The binder covers a mostly helical surface on a Rap1a immunity protein domain-containing protein from Photobacterium. Nonpolar side chains lie among serines, lysines and an asparagine there, and neighboring loops add a tryptophan and several charged residues. The binder is a nanobody, and both chains are numbered sequentially as shown.

Target sequence, possibly one domain of the protein: MKNWILAIALFFTCHTHAQEVAWTGMKTDRLIVISEQGDKGFQFAMLYILGIADGLEGQRAISRVGPCRVEGTTTNHEIASKILNSVKALDKPKEPAGKVVINAYLSSYCPDSMTQ

Starting nanobody: QVQLQESGGGLVQAGGSLRLSCAASGGFFIPVAMGWFRQAPGKEREFVAASNWGDGSTYYADSVRGRFTISRDNAKNTVYLEMNSLKPEDTAVYYCAAIFVKNIDVEKEKGYRFWGQGTQVTVSS

In silico complex, binder last:
């Protein structure tokens, strides 16, 4: 009788816990709605997306792992549009927008970050 | 770390149906595609079906086309494989797997970085 209690306790104590992210800002569906509110709405969404992209690239520079994107021919508008399309394709409307934008950027530009 | 857990396998008579589930849990990363592979005893693991968010398409091996349907529930991070008109040749361990990088060939196992432990499907004649 007591042996199953030990097995159950081992199952309950084997969980590993990552530190939770304290997300700020909006959910993904709101970012998408904003992006569709004319030129002004798209510019707000673009700044949100590019701010996150810059943060990710800045962290790579701090970590000395090289950039995901090199300077080149793509405009900020083209980058934001590509990331926004990936955000829509991931289809996570109730997830924090920051989390989904990070995933969209990494999956699009930083394949080495996704294989670890 | 993302973890994939298959369920829904079992024993079924030829002509019968099963529904497999694969739930993705844990980890920070969101899959861009998920797929099913299977391995019969003494054979190499082979592609069965995949759902690719990147291009919005579903993919099927020729041997299962028209009989199997892949679908997903993004709120639950889950993909399903509905298997109809099952044959003894469908007997295998079925593995769920996930891709996290865009523009990867979903029909090849090389791009799938995370794999479930597998669930047995046995189709009796």
């Amino acid at each position: 009788m007591k042996n199953w209690i030990l097995a159950i306790a081992l199952f309950f104590t084997c969980h590993t816990h990552a530190q939770e992210v304290a997300w700020t800002g909006m959910k993904t569906d709101r970012l998408i709605v904003i992006s569709e509110q004319g030129d002004k709405g798209f510019q707000f969404a673009m700044l949100y997306i590019l701010g996150i992209a810059d943060g990710l690239e800045g962290q790579r520079a701090i970590s000395r792992v090289g950039p995901c994107r090199v300077e080149g021919t793509t405009t900020n508008h083209e980058i934001a549009s590509k990331i926004l399309n990936s955000v829509k394709a991931l289809d996570k409307p109730k997830e924090p927008a920051g989390k989904v934008v990070i995933n969209a950027y990494l999956s699009s530009y930083c394949p080495d970050s996704m294989t670890q | 770390q993302v973890q994939l857990q298959e369920s829904g396998g079992g024993l079924v008579q030829a002509g019968g149906s099963l529904r497999l589930s694969c739930a993705a849990s844990g980890g920070f990363f969101i899959p861009v595609a998920m797929g099913w592979f299977r391995q019969a005893p003494g054979k190499e693991r082979e592609f069965v079906a995949a759902s690719n968010w990147g291009d919005g398409s579903t993919y099927y091996a020729d041997s299962v086309r028209g009989r199997f349907t892949i679908s997903r529930d993004n709120a639950k991070n889950t993909v399903y494989l509905e298997m109809n008109s099952l044959k003894p040749e469908d007997t295998a361990v079925y593995y769920c797997a996930a891709i996290f990088v865009k523009n990867i060939d979903v029909e090849k196992e090389k791009g799938y970085r995370f794999w479930g432990q597998g669930t047995q499907v046995t189709v009796s004649s």

At the start, the binder's CDR1 loop rests F28 and I30 on the target around N103, while CDR3 reaches target S86 and the stretch from S107 to T115. Binder framework residues N74 and N77 add hydrogen bonds to the target loop bearing D91 and K92.

All structures and binding changes here are computed predictions rather than observations. Each step makes mutations in the binder and compares the result with the reference, the best design so far, which is initially the starting nanobody.

The first step, V32H with K102L, is predicted to diminish binding greatly. In the reference, binder K102 hydrogen-bonds to target S86, pairs backbones with S107 and lies against S107 and S108, while binder V32 only grazes target L90 and S107. The variant cannot be placed reliably on the target. Leucine's side chain cannot hydrogen-bond to serines, a plausible cost, though the larger histidine may also contribute. Neither mutation is kept.

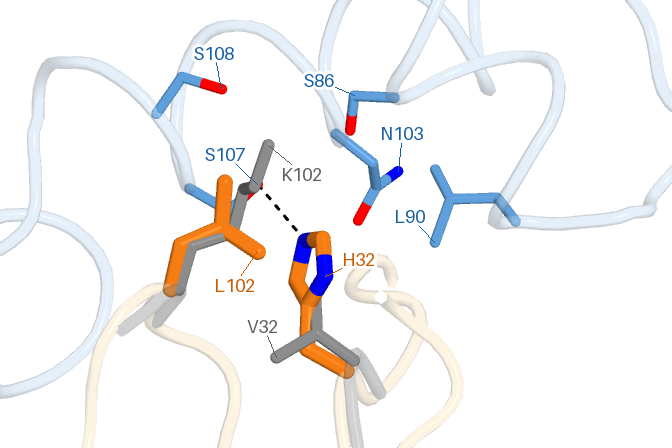
K102L and V32H near target S86, L90, S107 and S108, with old side chains gray, new ones orange and target residues blue. Here and below, any dashes link polar atoms that lie close in one sampled model; the discussion ignores those that don't recur across predictions.

F28T with V101L is far inferior by the score. The ring of binder F28 sits against target W23, K99 and I102, and V101 in CDR3 meets target P111 and M114. Threonine offers much less nonpolar surface than phenylalanine, while leucine needs more room than valine. Without a dependable model of the variant complex, either remains a suspect.

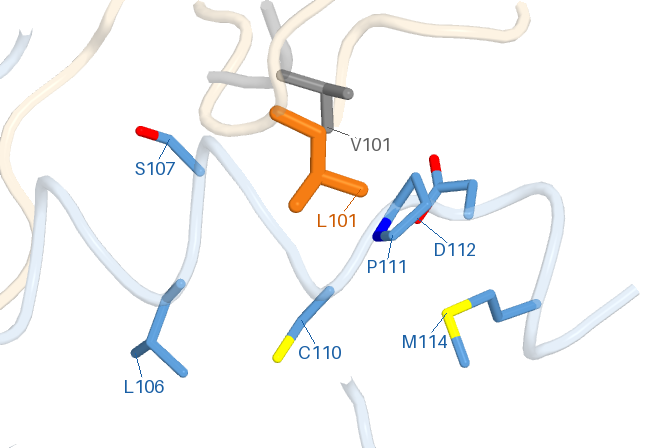
V101L beside target L106, S107, P111 and M114.

Pairing F28Y with F100I sharply diminishes predicted binding. Tyrosine keeps the ring that faces target W23 and I102 but adds a hydroxyl, which needs space and a polar partner. Isoleucine removes the CDR3 ring that rests on target M114. The new contacts are uncertain, so the two effects cannot be separated.

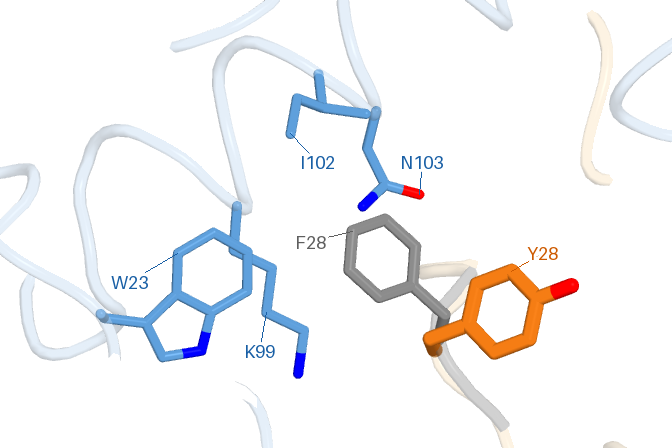
F28Y, laid onto the reference pose, among target W23, K99, I102 and N103.

Next come I30T and F114I, which are inferior by the score. Binder I30 nestles among target L90, K92, V100 and N103, whereas binder F114 just brushes target Q116. No reliable pose emerges, but the old contacts suggest that a smaller, more polar threonine covers the target's leucine and valine less well.

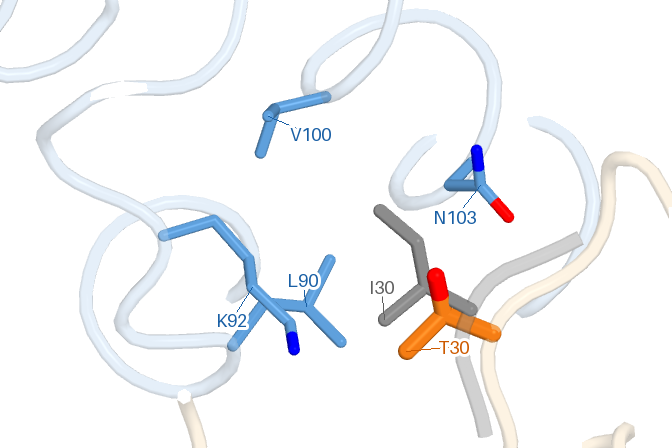
I30T among target L90, K92, V100 and N103.

Two CDR1 mutations, F29I and P31D, are predicted to diminish binding markedly. Binder F29 lies against target M114, and binder P31 makes only glancing contact with target L90. Proline restricts the backbone, so replacing it could loosen the loop even though it touches little. That is an inference, since the variant's placement is unresolved.

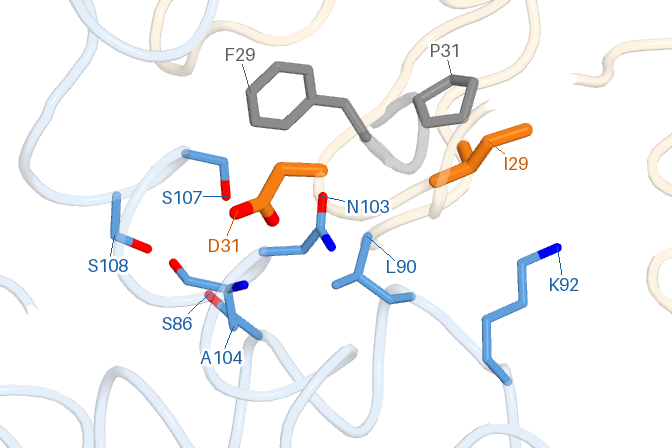
F29I and P31D, overlaid on the reference pose, with target L90, K92, N103 and S107.

In CDR3, R113Q with F114L proves far inferior by the score. Binder R113 leans on target T115 and hydrogen-bonds to its backbone, while binder F114 hardly reaches target Q116. The shorter glutamine might miss that bond, and leucine might support the loop differently, but there is no trustworthy pose to show either.

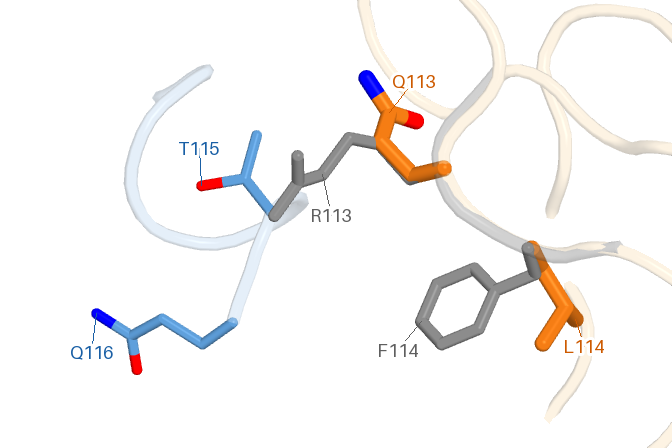
R113Q and F114L, laid onto the reference pose, beside target T115 and Q116.

With F29N and P31N, predicted binding is greatly diminished. Small polar side chains replace both the ring on target M114 and the proline near target L90, and the binder finds no well-defined position. Neutral asparagine at binder position 31 accompanies a loss just as aspartate does, so charge alone is unlikely to explain both steps.

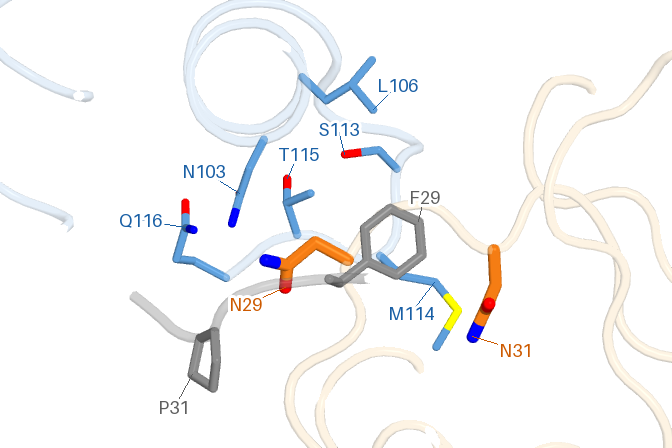
F29N and P31N near target N103, L106, S113 and M114.

The step combining F29W and R113Y is about level with the reference by the score. Binder W29 keeps the contact with target M114 and extends to L106 and S113. Binder Y113 gives up arginine's hold on target T115 and settles against M114. That target methionine also gains a contact from binder F114 and loses one from binder V101. Gains and losses may cancel, and the starting design remains the reference.

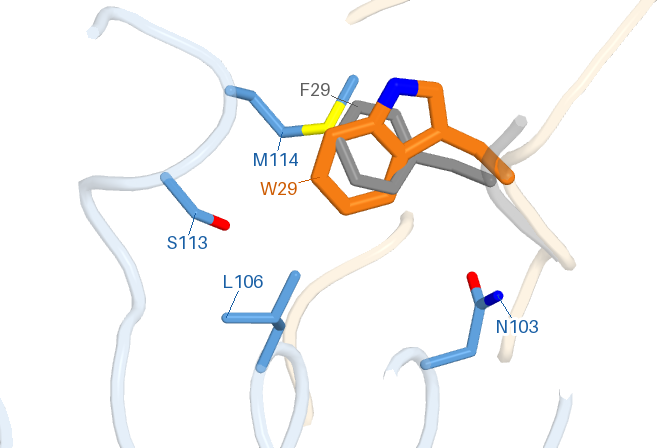
F29W with target N103, L106, S113 and M114.

P31S together with F100V is far inferior by the score. Serine may free the CDR1 backbone near target L90, and valine has less reach than the phenylalanine that meets target M114. The variant's binding arrangement is unclear, so either loop could be responsible.

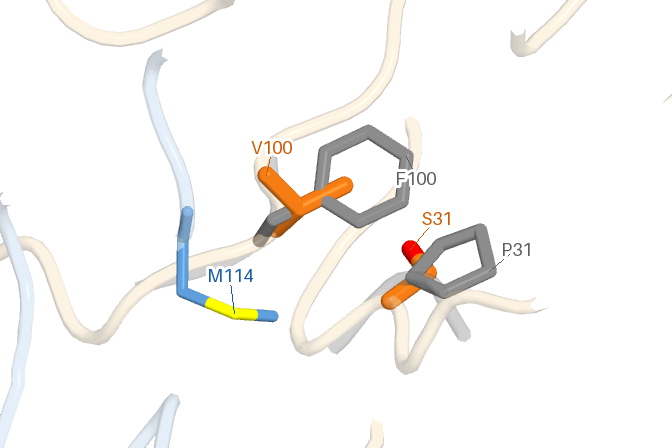
F100V and P31S, superimposed on the reference pose, with target M114.

I30L and V32L are predicted to diminish binding substantially. Binder I30 fits against target L90 and V100, among others, with binder V32 at the edge of that patch. Both replacements stay nonpolar, yet no convincing pose results. Leucine branches one carbon farther from the backbone than isoleucine or valine, so shape may matter here as well as hydrophobicity.

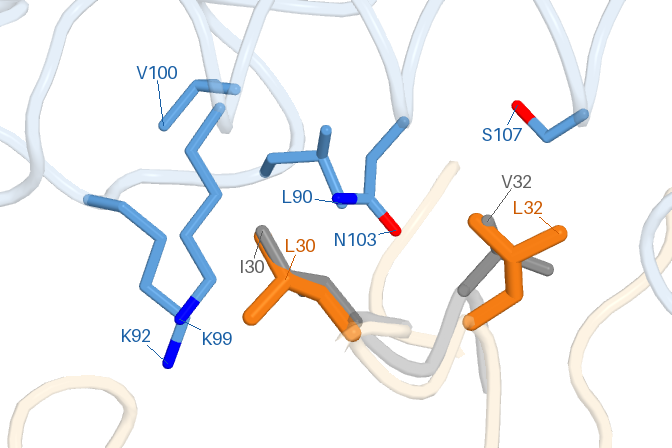
I30L and V32L near target L90, K92, V100, N103 and S107.

A design carrying F29D and F100M is far inferior by the score. In the reference, both binder rings touch target M114, a common kind of partnership between aromatics and methionine. Exchanging them for a charged group and a flexible chain plausibly undoes that packing, although the variant's contacts cannot be read reliably.

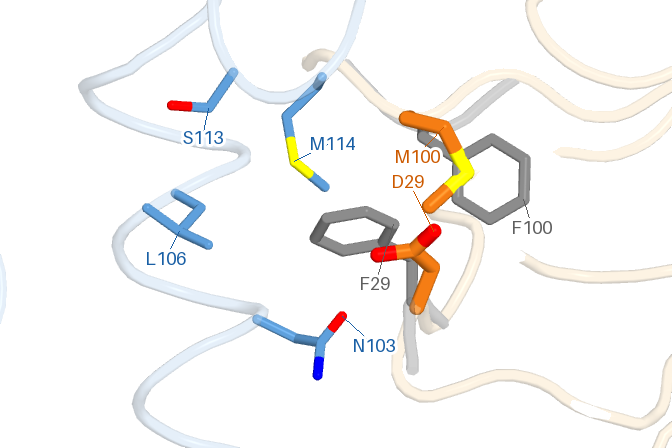
F29D and F100M near target L106, S113 and M114.

Combining F28I and R113M strongly diminishes predicted binding. Isoleucine lacks the flat ring that binder F28 presents to target W23, and methionine cannot donate arginine's hydrogen bond to target T115. With no dependable pose, the share of each is unknown.

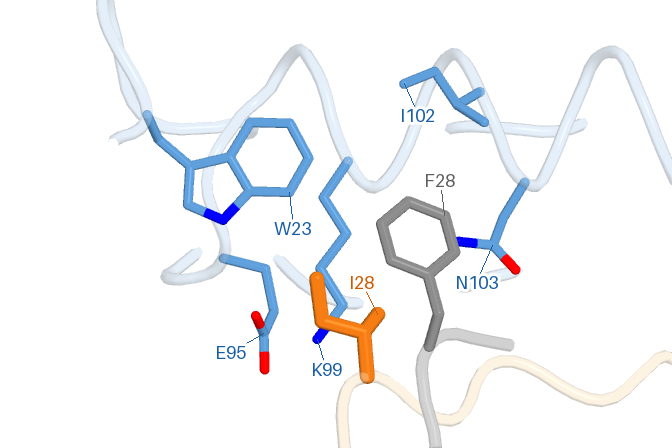
F28I, laid onto the reference pose, among target W23, K99, I102 and N103.

I30V with R113K is far inferior by the score. Valine takes one carbon from the side chain facing target L90 and V100, and lysine keeps the positive charge near target T115 with a shorter reach. The variant cannot be positioned with confidence, and the old contacts do not explain why such modest changes cost so much.

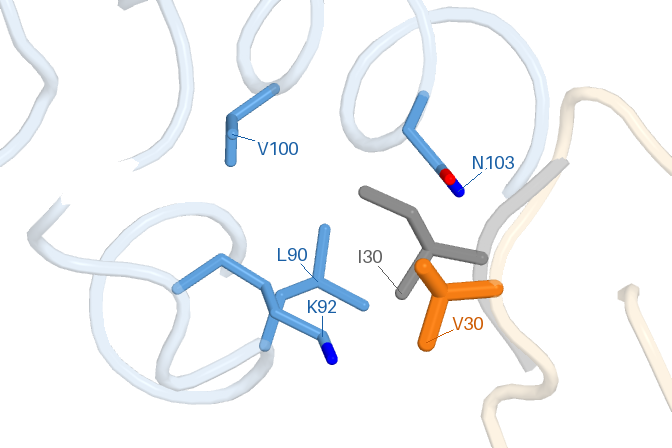
I30V among target L90, K92, V100 and N103.

F29L with I30Y is predicted to boost binding. Binder Y30 retains isoleucine's contacts with target L90, K92, V100 and N103, including the hydrogen bond from its backbone to N103. It also reaches target K99 and hydrogen-bonds to E95. Binder L29, in contrast, leaves target M114 and only skims N103, L106 and Q116. The contacts suggest that tyrosine suits a nonpolar patch with an acidic residue at its rim, though the step does not isolate it. Both mutations enter the new reference.

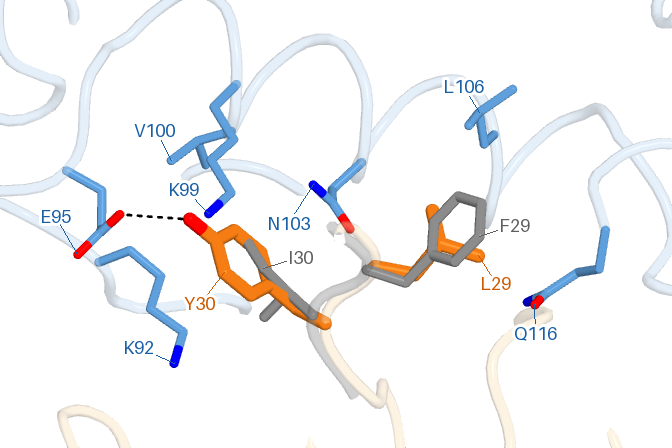
I30Y and F29L with target K92, E95, K99, V100, N103 and L106.

Against this reference, F28T with the reversion Y30I is inferior by the score. Binder T28 still touches target W23 and keeps its backbone bond to N103, but loses K99 and I102. Binder I30 loses target L90 and the bond to E95. New contacts elsewhere, from binder W53 to target L90 and binder N74 to the backbone of target D91, apparently do not compensate. Both backbone bonds to target N103 survive, which points to the side chains as the source of the loss. The reference keeps F28 and Y30.

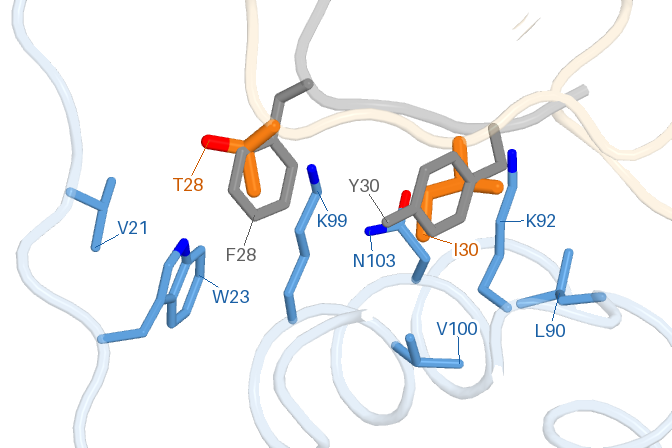
Y30I and F28T among target W23, L90, K99, V100 and N103.

Y30A and V101G are predicted to diminish binding severely. Alanine cannot span the distance from target L90 to E95 as tyrosine does. Glycine removes the binder side chain resting on target P111 and may make CDR3 more mobile. Lost packing is a reasonable explanation, though no reliable pose supports it, and both mutations are dropped.

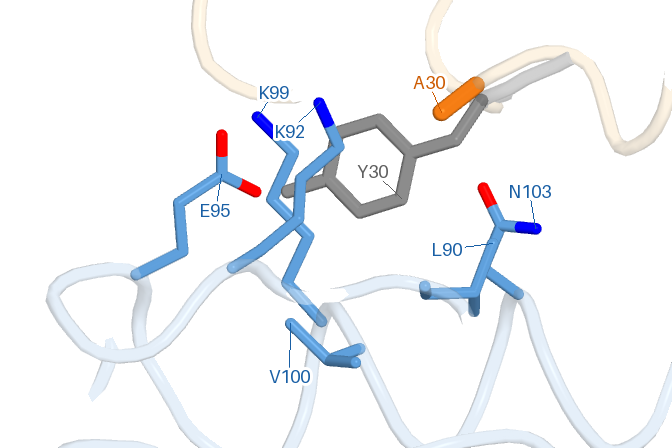
Y30A among target L90, K92, E95, K99 and V100.

In CDR2, W53L with G54L is superior by the score. In the reference, binder W53 only grazes target A89 and L90, and binder G54 has no consistent contact. Afterward, L53 still just brushes target A89, but L54 sits against both A89 and L90. The gain plausibly comes from placing a nonpolar side chain where it can reach these two nonpolar residues, though removing the tryptophan may help too. Both mutations are carried forward.

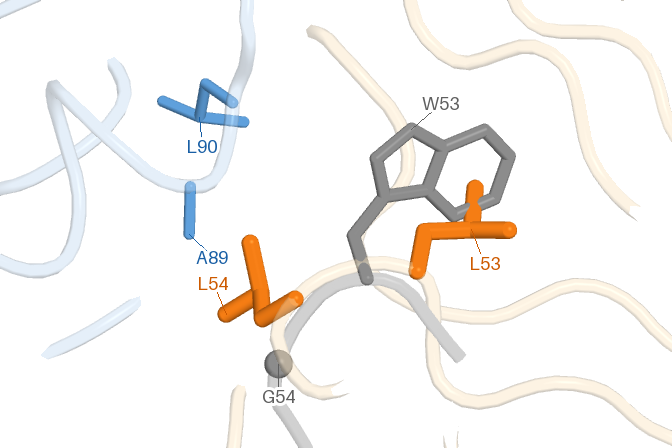
G54L and W53L beside target A89 and L90.

The reversion L29F, paired with R113T, is predicted to boost binding. In the current reference, binder L29 does rest on target M114, and phenylalanine keeps that contact while adding L106. Binder R113 by now makes only slight contact with target T115, as does the threonine replacing it. Broader packing by the ring is thus the likelier cause, and the shifted contacts show why each mutation must be read in its current background. Both are kept.

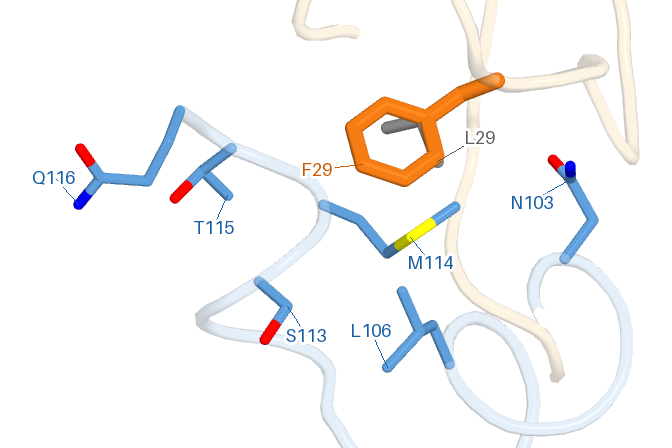
L29F with target N103, L106, S113 and M114.

This design is the best overall, differing from the start by I30Y, W53L, G54L and R113T. It is far superior to the starting nanobody by the score, and its interface is predicted with moderate confidence.

Final nanobody: QVQLQESGGGLVQAGGSLRLSCAASGGFFYPVAMGWFRQAPGKEREFVAASNLLDGSTYYADSVRGRFTISRDNAKNTVYLEMNSLKPEDTAVYYCAAIFVKNIDVEKEKGYTFWGQGTQVTVSS

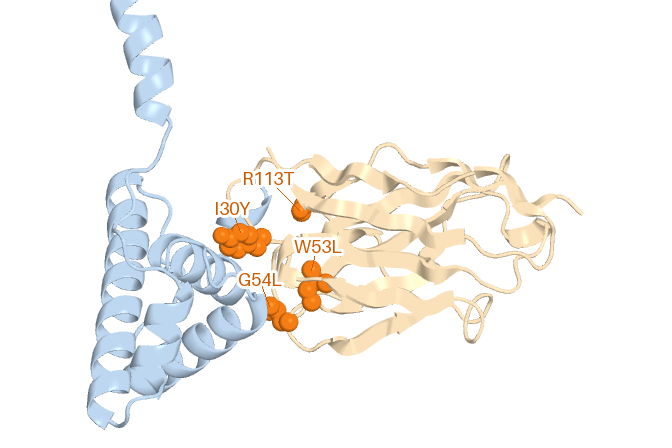
The whole final complex, with the target pale blue, the binder pale orange and the side chains that differ from the start as orange spheres.

Against this target, the predictions favor three neighboring aromatic residues in CDR1. Binder F28 covers target W23, K99 and I102, and binder F29 covers target L106 and M114. Binder Y30 lies across the target patch around L90 and V100 while hydrogen-bonding to E95. The backbones of binder residues 28 and 30 tie this loop to target N103. In CDR2, the favored leucine pair puts binder L54 on target A89 and L90.

The favored design also keeps nonpolar binder residues F100 and V101 around target M114 and P111, binder K102 beside the target's serines, and framework N74 and N77 as hydrogen-bond partners for target A89 and K92. Binder position 113 need not be arginine.

Because all mutations come in pairs, the cautions are tentative. The predictions disfavor designs that replace binder F28, P31, F100, V101 or K102, enlarge V32, put a small polar residue at position 29, or trade the tyrosine at position 30 for a smaller side chain.